# Redesigning a nanobody against a single-stranded DNA-binding protein

The target is a single-stranded DNA-binding protein from an unclassified member of the Bacteroidota, possibly just one domain of it.

Target sequence: MEQTVNKTVNKVELTGYMGADPSVFQISKNSKKAIVRMATNENFRNKVGDWEQRTSWHNVVLWGKLAEMADAELRKGMRISVAGRLSYRKYTGKDGQERFVTEVIASEVELLKAETKVSA

Starting nanobody: QVQLVESGGGSAQPGGSLRLSCAVSGSRFLIYTMGWFRQAPGKQRELVARIRSISGDTNYADSVKGRFTISRDNGWNTVYLQSNSLKPEDSAVYYCNVARMSLSKGGYEDYWGQGTQVTVSS

In silico complex, binder last:
Amino acid sequence: MEQTVNKTVNKVELTGYMGADPSVFQISKNSKKAIVRMATNENFRNKVGDWEQRTSWHNVVLWGKLAEMADAELRKGMRISVAGRLSYRKYTGKDGQERFVTEVIASEVELLKAETKVSA
Amino acid sequence: QVQLVESGGGSAQPGGSLRLSCAVSGSRFLIYTMGWFRQAPGKQRELVARIRSISGDTNYADSVKGRFTISRDNGWNTVYLQSNSLKPEDSAVYYCNVARMSLSKGGYEDYWGQGTQVTVSS
């Protein structure tokens, strides 16, 4: 009999464009955080057969060396690939209300060639 | 996977010009820098010119300033070296170089062409 250990899977892969320069925070002497806001686009066919485009925005969190490299190298409009995991977090806003945010905690981030688009 | 194809080398008279080209293909990653190095017989490989792909900032060896001009196309798939006012001491094998920045690895990855000979008559 084969014995397997089934573990849960939490993996995300994104490819898209940055909407702003990274927001960078020095959390402690040895802990840097960067937040990258990136867009992904999907084309889908609607009920009447026409193509539509949907844009989704993602909060990508980078820690440590990735945050340092992002601070130095990432800029608005760059195309990036991200591998990581989903993380769900809540916090209390300044108005006292709870807010929920979904984040991608990056394990890998790479700079990609921009794609040149020419509409047909 | 990444391929660099050099062209434009050959022979020139003193005071002449050559235009080197290097076409880069096969990379899905952003090319961070593009440049040219050269190596004459009995010497170490040296930087000739480098251009940062996004900003267009350039850096030249002192020996070629004012004579050589590096440029790249809008897509950053080709880097050029316009080599004017050539001298016999410019004779060397010229190597195309490109680099990408890997955020995950925290460093540069360099790619090199096979080299193209430039010979300036003495």
């Amino acid at each position: 009999m084969e014995q397997t250990v089934n573990k849960t899977v939490n993996k995300v892969e994104l490819t898209g464009y940055m909407g702003a320069d990274p927001s960078v925070f020095q959390i402690s002497k040895n802990s840097k955080k960067a937040i990258v806001r990136m867009a992904t686009n999907e084309n889908f066919r609607n009920k009447v057969g026409d193509w539509e485009q949907r844009t989704s925005w993602h909060n990508v969190v980078l820690w440590g060396k990735l945050a340092e490299m992002a601070d130095a190298e990432l800029r608005k409009g760059m195309r990036i690939s991200v591998a990581g995991r989903l993380s769900y977090r809540k916090y209390t806003g300044k108005d006292g209300q709870e807010r929920f945010v979904t984040e991608v905690i990056a394990s890998e981030v790479e700079l990609l060639k921009a794609e040149t688009k020419v509409s047909a | 996977q990444v391929q660099l194809v050099e062209s434009g080398g050959g022979s020139a008279q003193p005071g002449g010009s050559l235009r080197l080209s290097c076409a880069v293909s096969g990379s899905r990653f952003l090319i961070y820098t593009m440049g040219w190095f050269r190596q004459a017989p009995g010497k170490q490989r040296e930087l000739v010119a480098r251009i940062r792909s996004i900003s267009g900032d350039t850096n030249y060896a002192d020996s070629v300033k004012g004579r050589f001009t590096i440029s790249r196309d809008n897509g950053w798939n080709t880097v050029y070296l316009q080599s004017n006012s050539l001298k016999p001491e410019d004779s060397a094998v010229y190597y195309c170089n490109v680099a990408r920045m890997s955020l995950s690895k925290g460093g540069y990855e360099d790619y090199w062409g096979q080299g193209t000979q430039v010979t300036v008559s003495s």

The structures here are predicted, and every binding outcome is computed from them, not measured. Numbering runs sequentially along each chain, without an antibody scheme.

The site centres on a target strand, S107 to L112, followed by K113 in a loop. Beside it lie helical residues L66, M69 and E73, and the stretch from L74 to M78. The nanobody's CDR1 loop meets the K113 end of the strand, while CDR3 reaches both helix and strand and surrounds target E110 with polar groups.

Each candidate is built from, and compared with, the best design so far, called the baseline. All substitutions are in the nanobody.

## L30W and S104K

In CDR1, L30 rests against target L111 and L112 and shares a backbone hydrogen bond with L111. In CDR3, S104 touches target E108 and hydrogen-bonds to E110 and the V109 backbone. The predicted outcome of L30W with S104K is a large loss of binding.

The candidate has no reliable docked structure. Both new side chains are bigger, so either may crowd the strand.

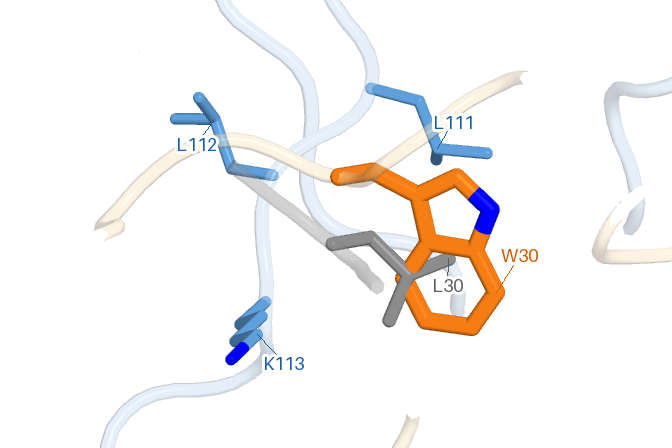
L30W beside target L111, L112 and K113, with the old side chain in gray, the new one in orange and the target's residues in blue. The close-ups each come from a single predicted structure, whose polar contacts are dashed; the text goes by what most predictions agree on, which may be fewer bonds.

## L103E and G106R

L103 sits among target M69, A70, L74, V109 and L111, and its backbone bonds to E110. G106 only grazes target K65 and M69. Together, L103E and G106R are expected to weaken the complex greatly.

No convincing binding mode emerges. Burying a carboxylate among hydrophobic residues is a likely cause, though the arginine may contribute.

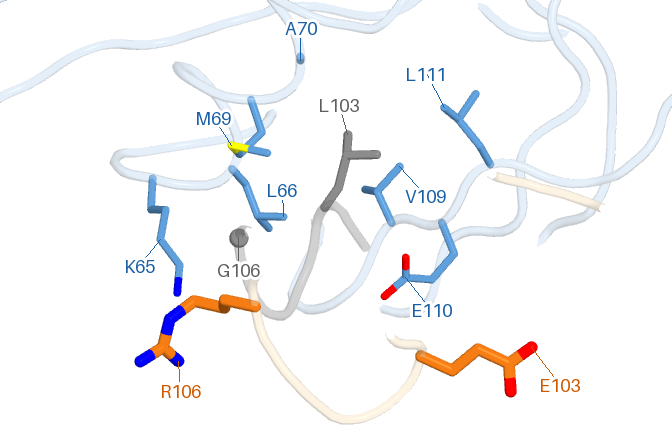
L103E and G106R laid onto the baseline's pose, near target K65, M69, V109 and L111.

## S27T and M101L

S27 brushes target K113, and M101 lies against M69 and E73 on the target helix. With S27T and M101L, predicted affinity is higher, and this candidate becomes the baseline.

The T27 backbone now hydrogen-bonds to target K113, and neighbouring R28 gains contact with target L112. L101 keeps the helix contacts and also reaches target L111. The branched side chains may seat both loops better, but their contributions cannot be separated.

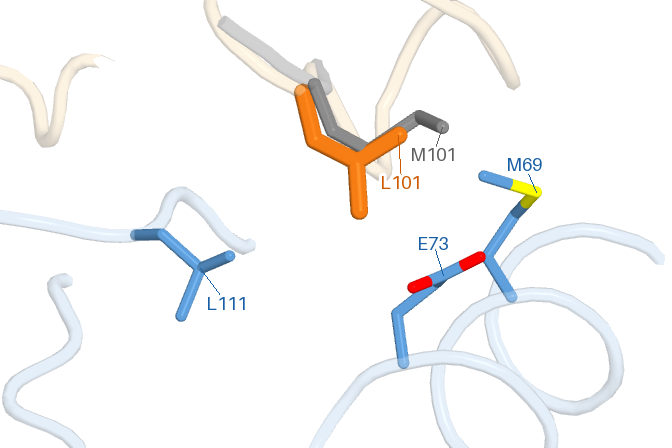
M101L with target M69, E73 and L111.

## F29Y and S102G

The F29 ring leans on target E110 and L112, while S102 hydrogen-bonds to the same glutamate. The computed result of F29Y with S102G is a steep loss of binding.

The nanobody's placement becomes uncertain. Tyrosine adds a hydroxyl, while glycine removes one and loosens the backbone, and this pair alone cannot show which change matters.

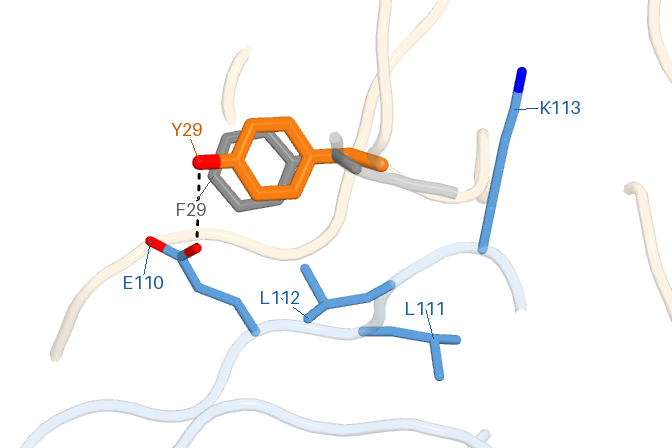
F29Y alongside target E110 to K113.

## F29L and S102E

Here leucine replaces the ring that covers target E110 and L112, and glutamate replaces the serine bonded to E110. The pair is expected to weaken the complex severely.

There is no dependable structure to inspect. E102 would plausibly repel target E110, and L29 may offer a poorer packing surface than a flat ring.

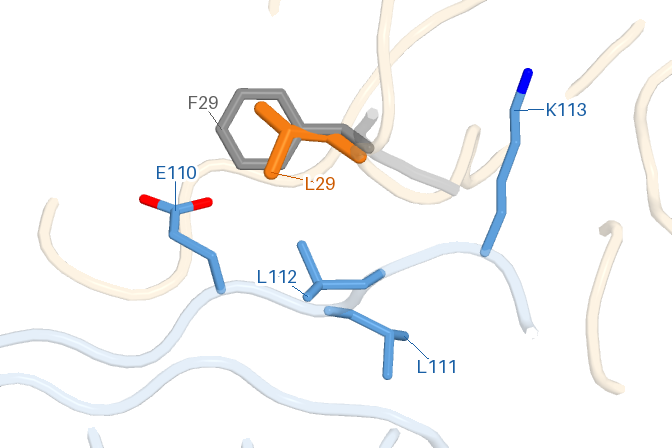
F29L alongside target E110 to K113.

## T27D

T27 hydrogen-bonds to target K113 through its backbone, and T27D gives it an acidic side chain. Predicted affinity is far lower than the baseline's.

No well-defined complex forms in the model. An acid near a lysine looks attractive, and a backbone bond needs no particular side chain, so the contacts do not explain this result. Aspartate may favor a different loop shape.

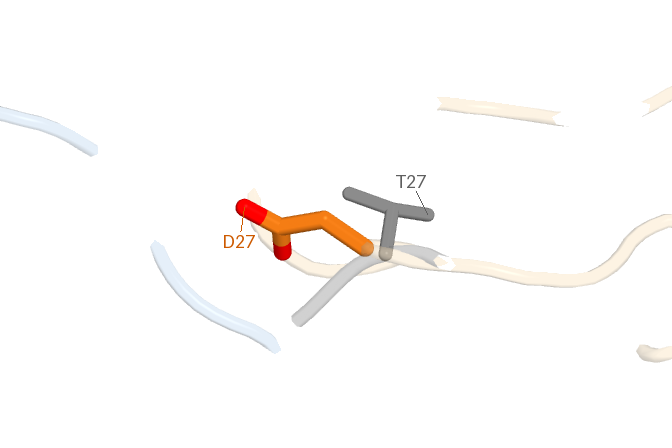
T27D laid onto the baseline's pose, with no target residue close enough to draw.

## Y32P and S102D

Y32 hydrogen-bonds to target E73, and S102 to target E110. The modelled outcome of Y32P with S102D is a large loss of binding.

The docking is unresolved. Proline removes the tyrosine hydroxyl and constrains the backbone, while aspartate puts negative charge beside an acid. Either could be enough.

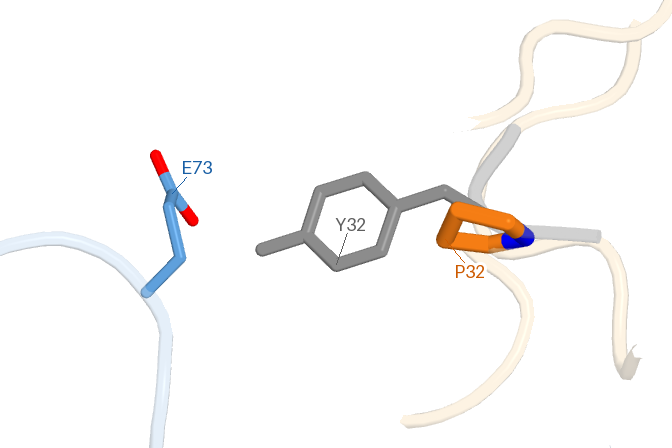
Y32P laid onto the baseline's pose, near target E73.

## F29Y

This candidate changes only F29, which lies over target E110 and L112. F29Y is expected to strengthen the complex, and it joins the baseline.

Y29 touches the same residues, so the contacts leave the gain unexplained. The result does clarify the failed F29Y and S102G pair, which differs from this candidate only at position 102. Glycine did the damage there, probably by losing the bond to target E110 or by loosening CDR3.

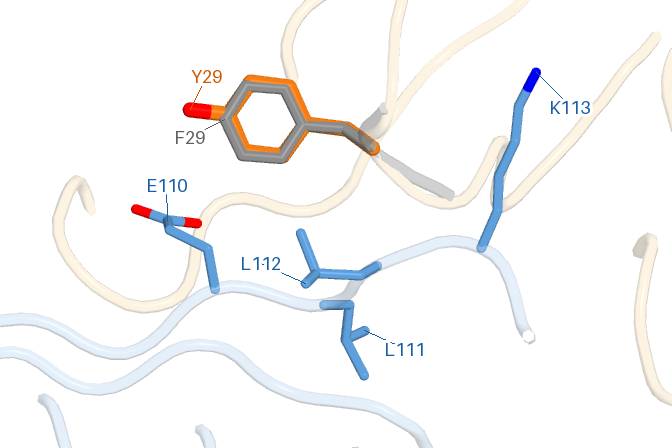
F29Y with target E110, L111, L112 and K113.

## R28L and Y32V

R28 contacts target L112 and pairs backbone to backbone with K113, while Y32 bonds to target E73. With R28L and Y32V, predicted affinity falls far below the baseline's.

The candidate finds no clear position on the target. Valine cannot replace tyrosine's hydrogen bond, which may be the problem, although losing the arginine could also matter.

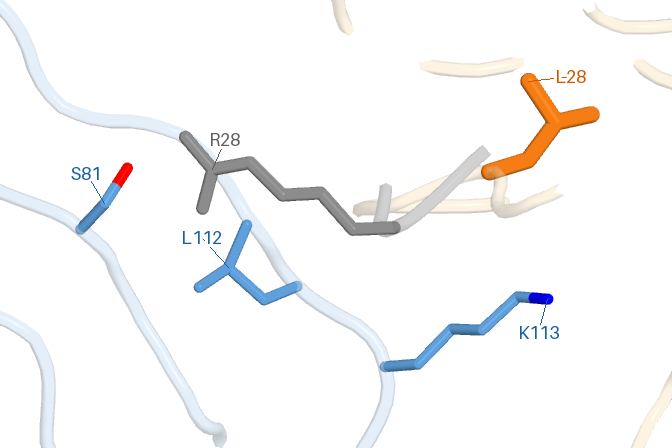
R28L laid onto the baseline's pose, near target S81, L112 and K113.

## K105R

K105, in CDR3, has no consistent contact with the target. The predicted outcome of K105R is no real change in binding, so the baseline keeps lysine.

R105 just skims target E110, and the backbone of binder S104 gains a bond to that residue. Exchanging one positive side chain for another at the rim of the interface seems to matter little.

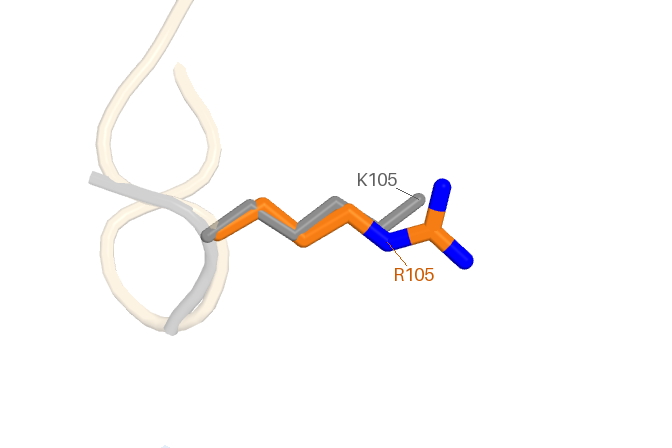
K105R, with no target residue near enough to be shown.

## R28K and L103I

R28 lies against target L112 and makes its backbone bond with K113. L103 occupies the patch formed by target M69, L74, V109 and L111. R28K with L103I is expected to strengthen the complex, and both are carried forward.

The new residues keep their predecessors' contacts. What changes is binder S104, which loses contact with target E108 but gains backbone hydrogen bonds to V109 and E110. Isoleucine branches close to the backbone and favors extended conformations, so it may align CDR3 with the strand. K28 could also contribute.

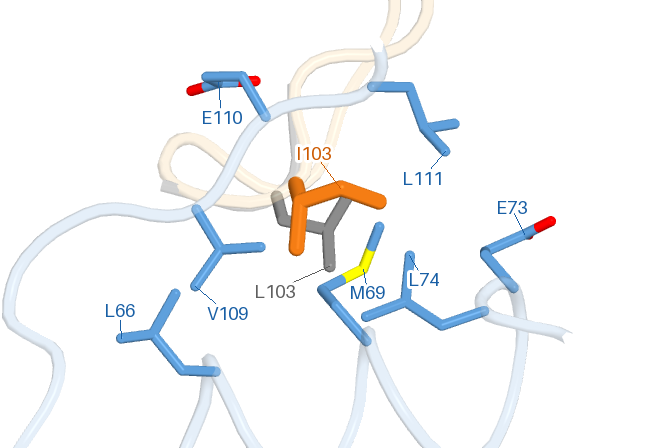
L103I among target M69, L74, V109 and L111.

## T33N and I54F

Neither T33 in CDR1 nor I54 in CDR2 makes lasting contact with the target. With T33N and I54F, predicted affinity is higher, and the baseline takes both.

F54 now settles against target G77 and M78, while N33 still has no steady partner. Glycine leaves its backbone exposed, which suits a flat aromatic ring. That added surface is the likeliest explanation, though an indirect effect of N33 remains possible.

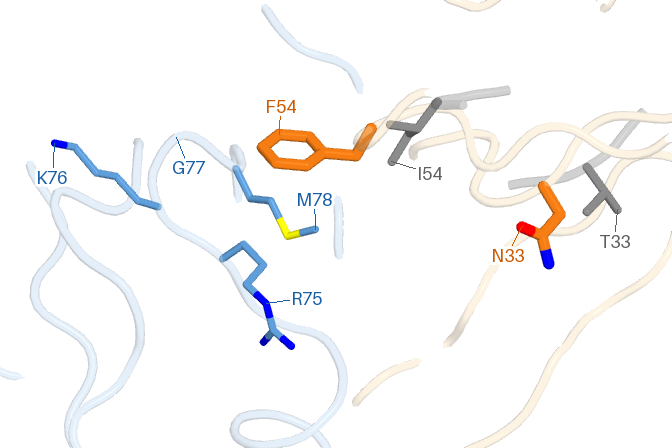
I54F and T33N with target R75, K76, G77 and M78.

## R100K and I103L

R100 forms a salt bridge with target E110, and I103 fills the hydrophobic patch while bonding to E110 through its backbone. The computed outcome of R100K with I103L is a large loss of binding.

K100 keeps the salt bridge, and L103 keeps the patch and adds target A70. Binder Y32 and Y108 even gain contacts with target E73. However, the backbone bonds from position 103 to target E110 and from S104 to target V109 disappear. This fits the idea that isoleucine aligns the loop, but lysine may also be a poorer partner for the glutamate.

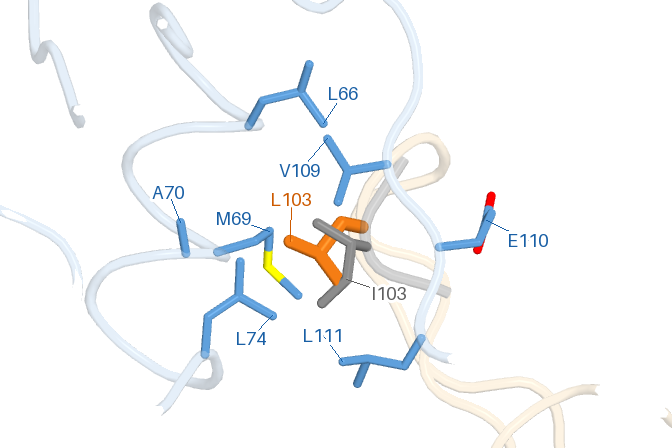
I103L among target M69, A70, L74, V109 and L111.

## L30W and I103V

L30 sits against target L111 and L112, and I103 against target M69, L74, V109 and L111. L30W with I103V is expected to weaken the complex sharply.

No trustworthy arrangement is found. Both candidates carrying W30 fare badly, suggesting that it is too bulky, although neither tests it alone. Valine may also underfill the patch.

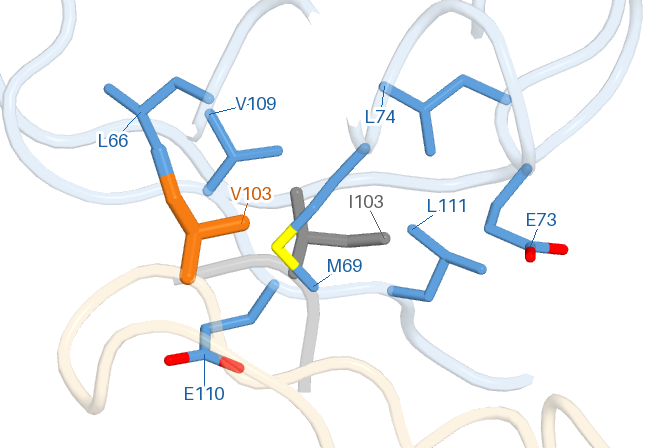
I103V among target M69, L74, V109 and L111.

## F54M and R100G

F54 covers target G77 and M78, and R100 pairs with the charge of target E110. With F54M and R100G, predicted affinity is much lower than the baseline's.

The bound position is poorly defined. Glycine cannot make the salt bridge and methionine lacks the flat ring, so the loss may arise in either loop.

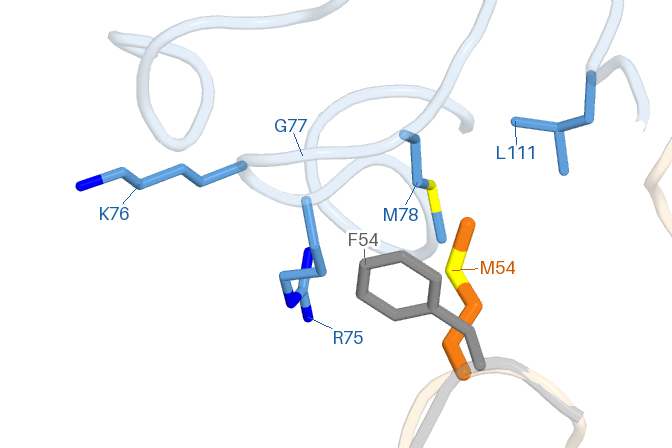
F54M laid onto the baseline's pose, near target R75 to M78 and L111.

## S104H

S104 hydrogen-bonds to the target's V109 backbone and to E110, using both its hydroxyl and its own backbone. The predicted outcome of S104H is a large loss of binding.

This substitution alone leaves the model without a credible complex. Histidine can form hydrogen bonds, but its ring probably cannot fit where serine tucks against the strand. The earlier loss with S104K is consistent with such a size limit.

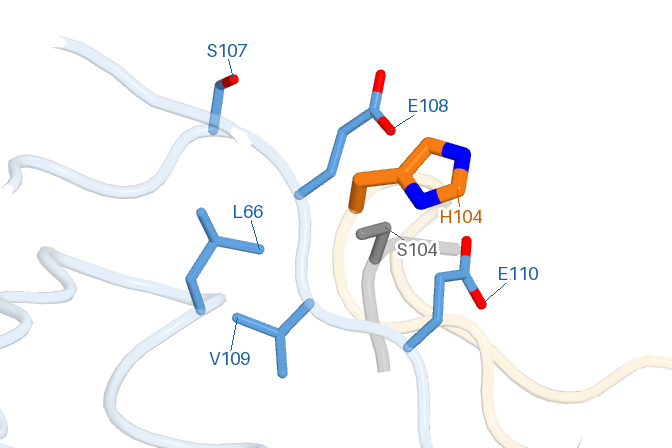
S104H beside target L66 and S107 to E110.

## L30F and I103F

L30 contacts target L111 and L112, and I103 sits in the patch between the target's helix and strand. Changing both to phenylalanine is expected to weaken the complex greatly.

F30 preserves leucine's contacts. F103 picks up packing with target L66 and E110 but loses L111 and its backbone bond to E110. Binder Y108 gains a bond to target E73, yet F54 leaves target G77, S102 loses its bond to target E110, and S104 loses its backbone pairing with target V109. The pattern suggests that F103 pushes CDR3 out of position, though F30 may share the blame.

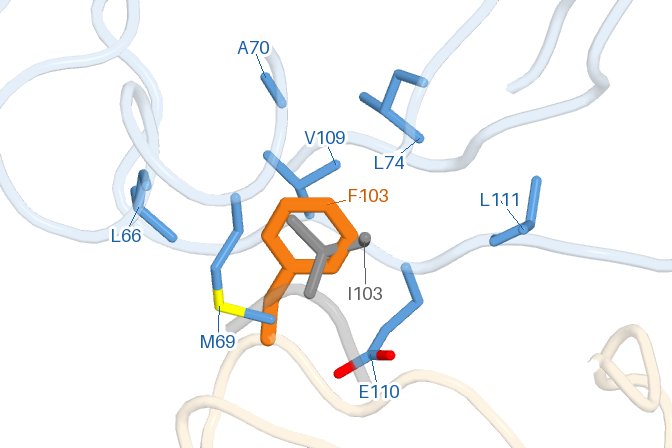
I103F among target L66, M69, L74 and V109 to L111.

## The final design

The best design comes from the T33N and I54F candidate. It carries S27T, R28K, F29Y, T33N, I54F, M101L and L103I. Its interface is modelled with confidence, and its predicted binding is far better than the starting nanobody's.

Final sequence: QVQLVESGGGSAQPGGSLRLSCAVSGTKYLIYNMGWFRQAPGKQRELVARIRSFSGDTNYADSVKGRFTISRDNGWNTVYLQSNSLKPEDSAVYYCNVARLSISKGGYEDYWGQGTQVTVSS

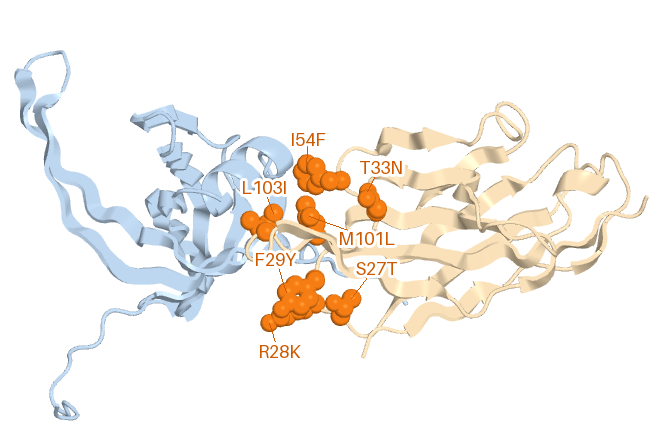
The final complex, with the target in pale blue, the nanobody in pale orange and the side chains that differ from the start as orange spheres.

## What this target wants from a binder

The predictions favor a binder whose backbone follows the target from V109 to K113, hydrogen-bonding through positions 27, 28, 30, 103 and 104. Around target E110, they favor a positive charge and small hydroxyl side chains, supplied by R100, S102 and S104. Binder Y32 offers a hydrogen bond to target E73, and framework N77 to target K113.

The hydrophobic surface appears to suit medium-sized aliphatic residues: binder L30, L101 and I103. Aromatic rings fit elsewhere, with Y29 over target E110 and L112, and F54 over target G77 and M78.

The clearest predicted changes to avoid are aspartate at 27, glycine at 102 and histidine at 104. Paired substitutions also warn, less directly, against acids at 102 or 103, aromatic bulk at 30 or 103, and replacing Y32 or R100. Overall, the predictions favor side chains that add packing while leaving the backbone bonds along the target strand intact.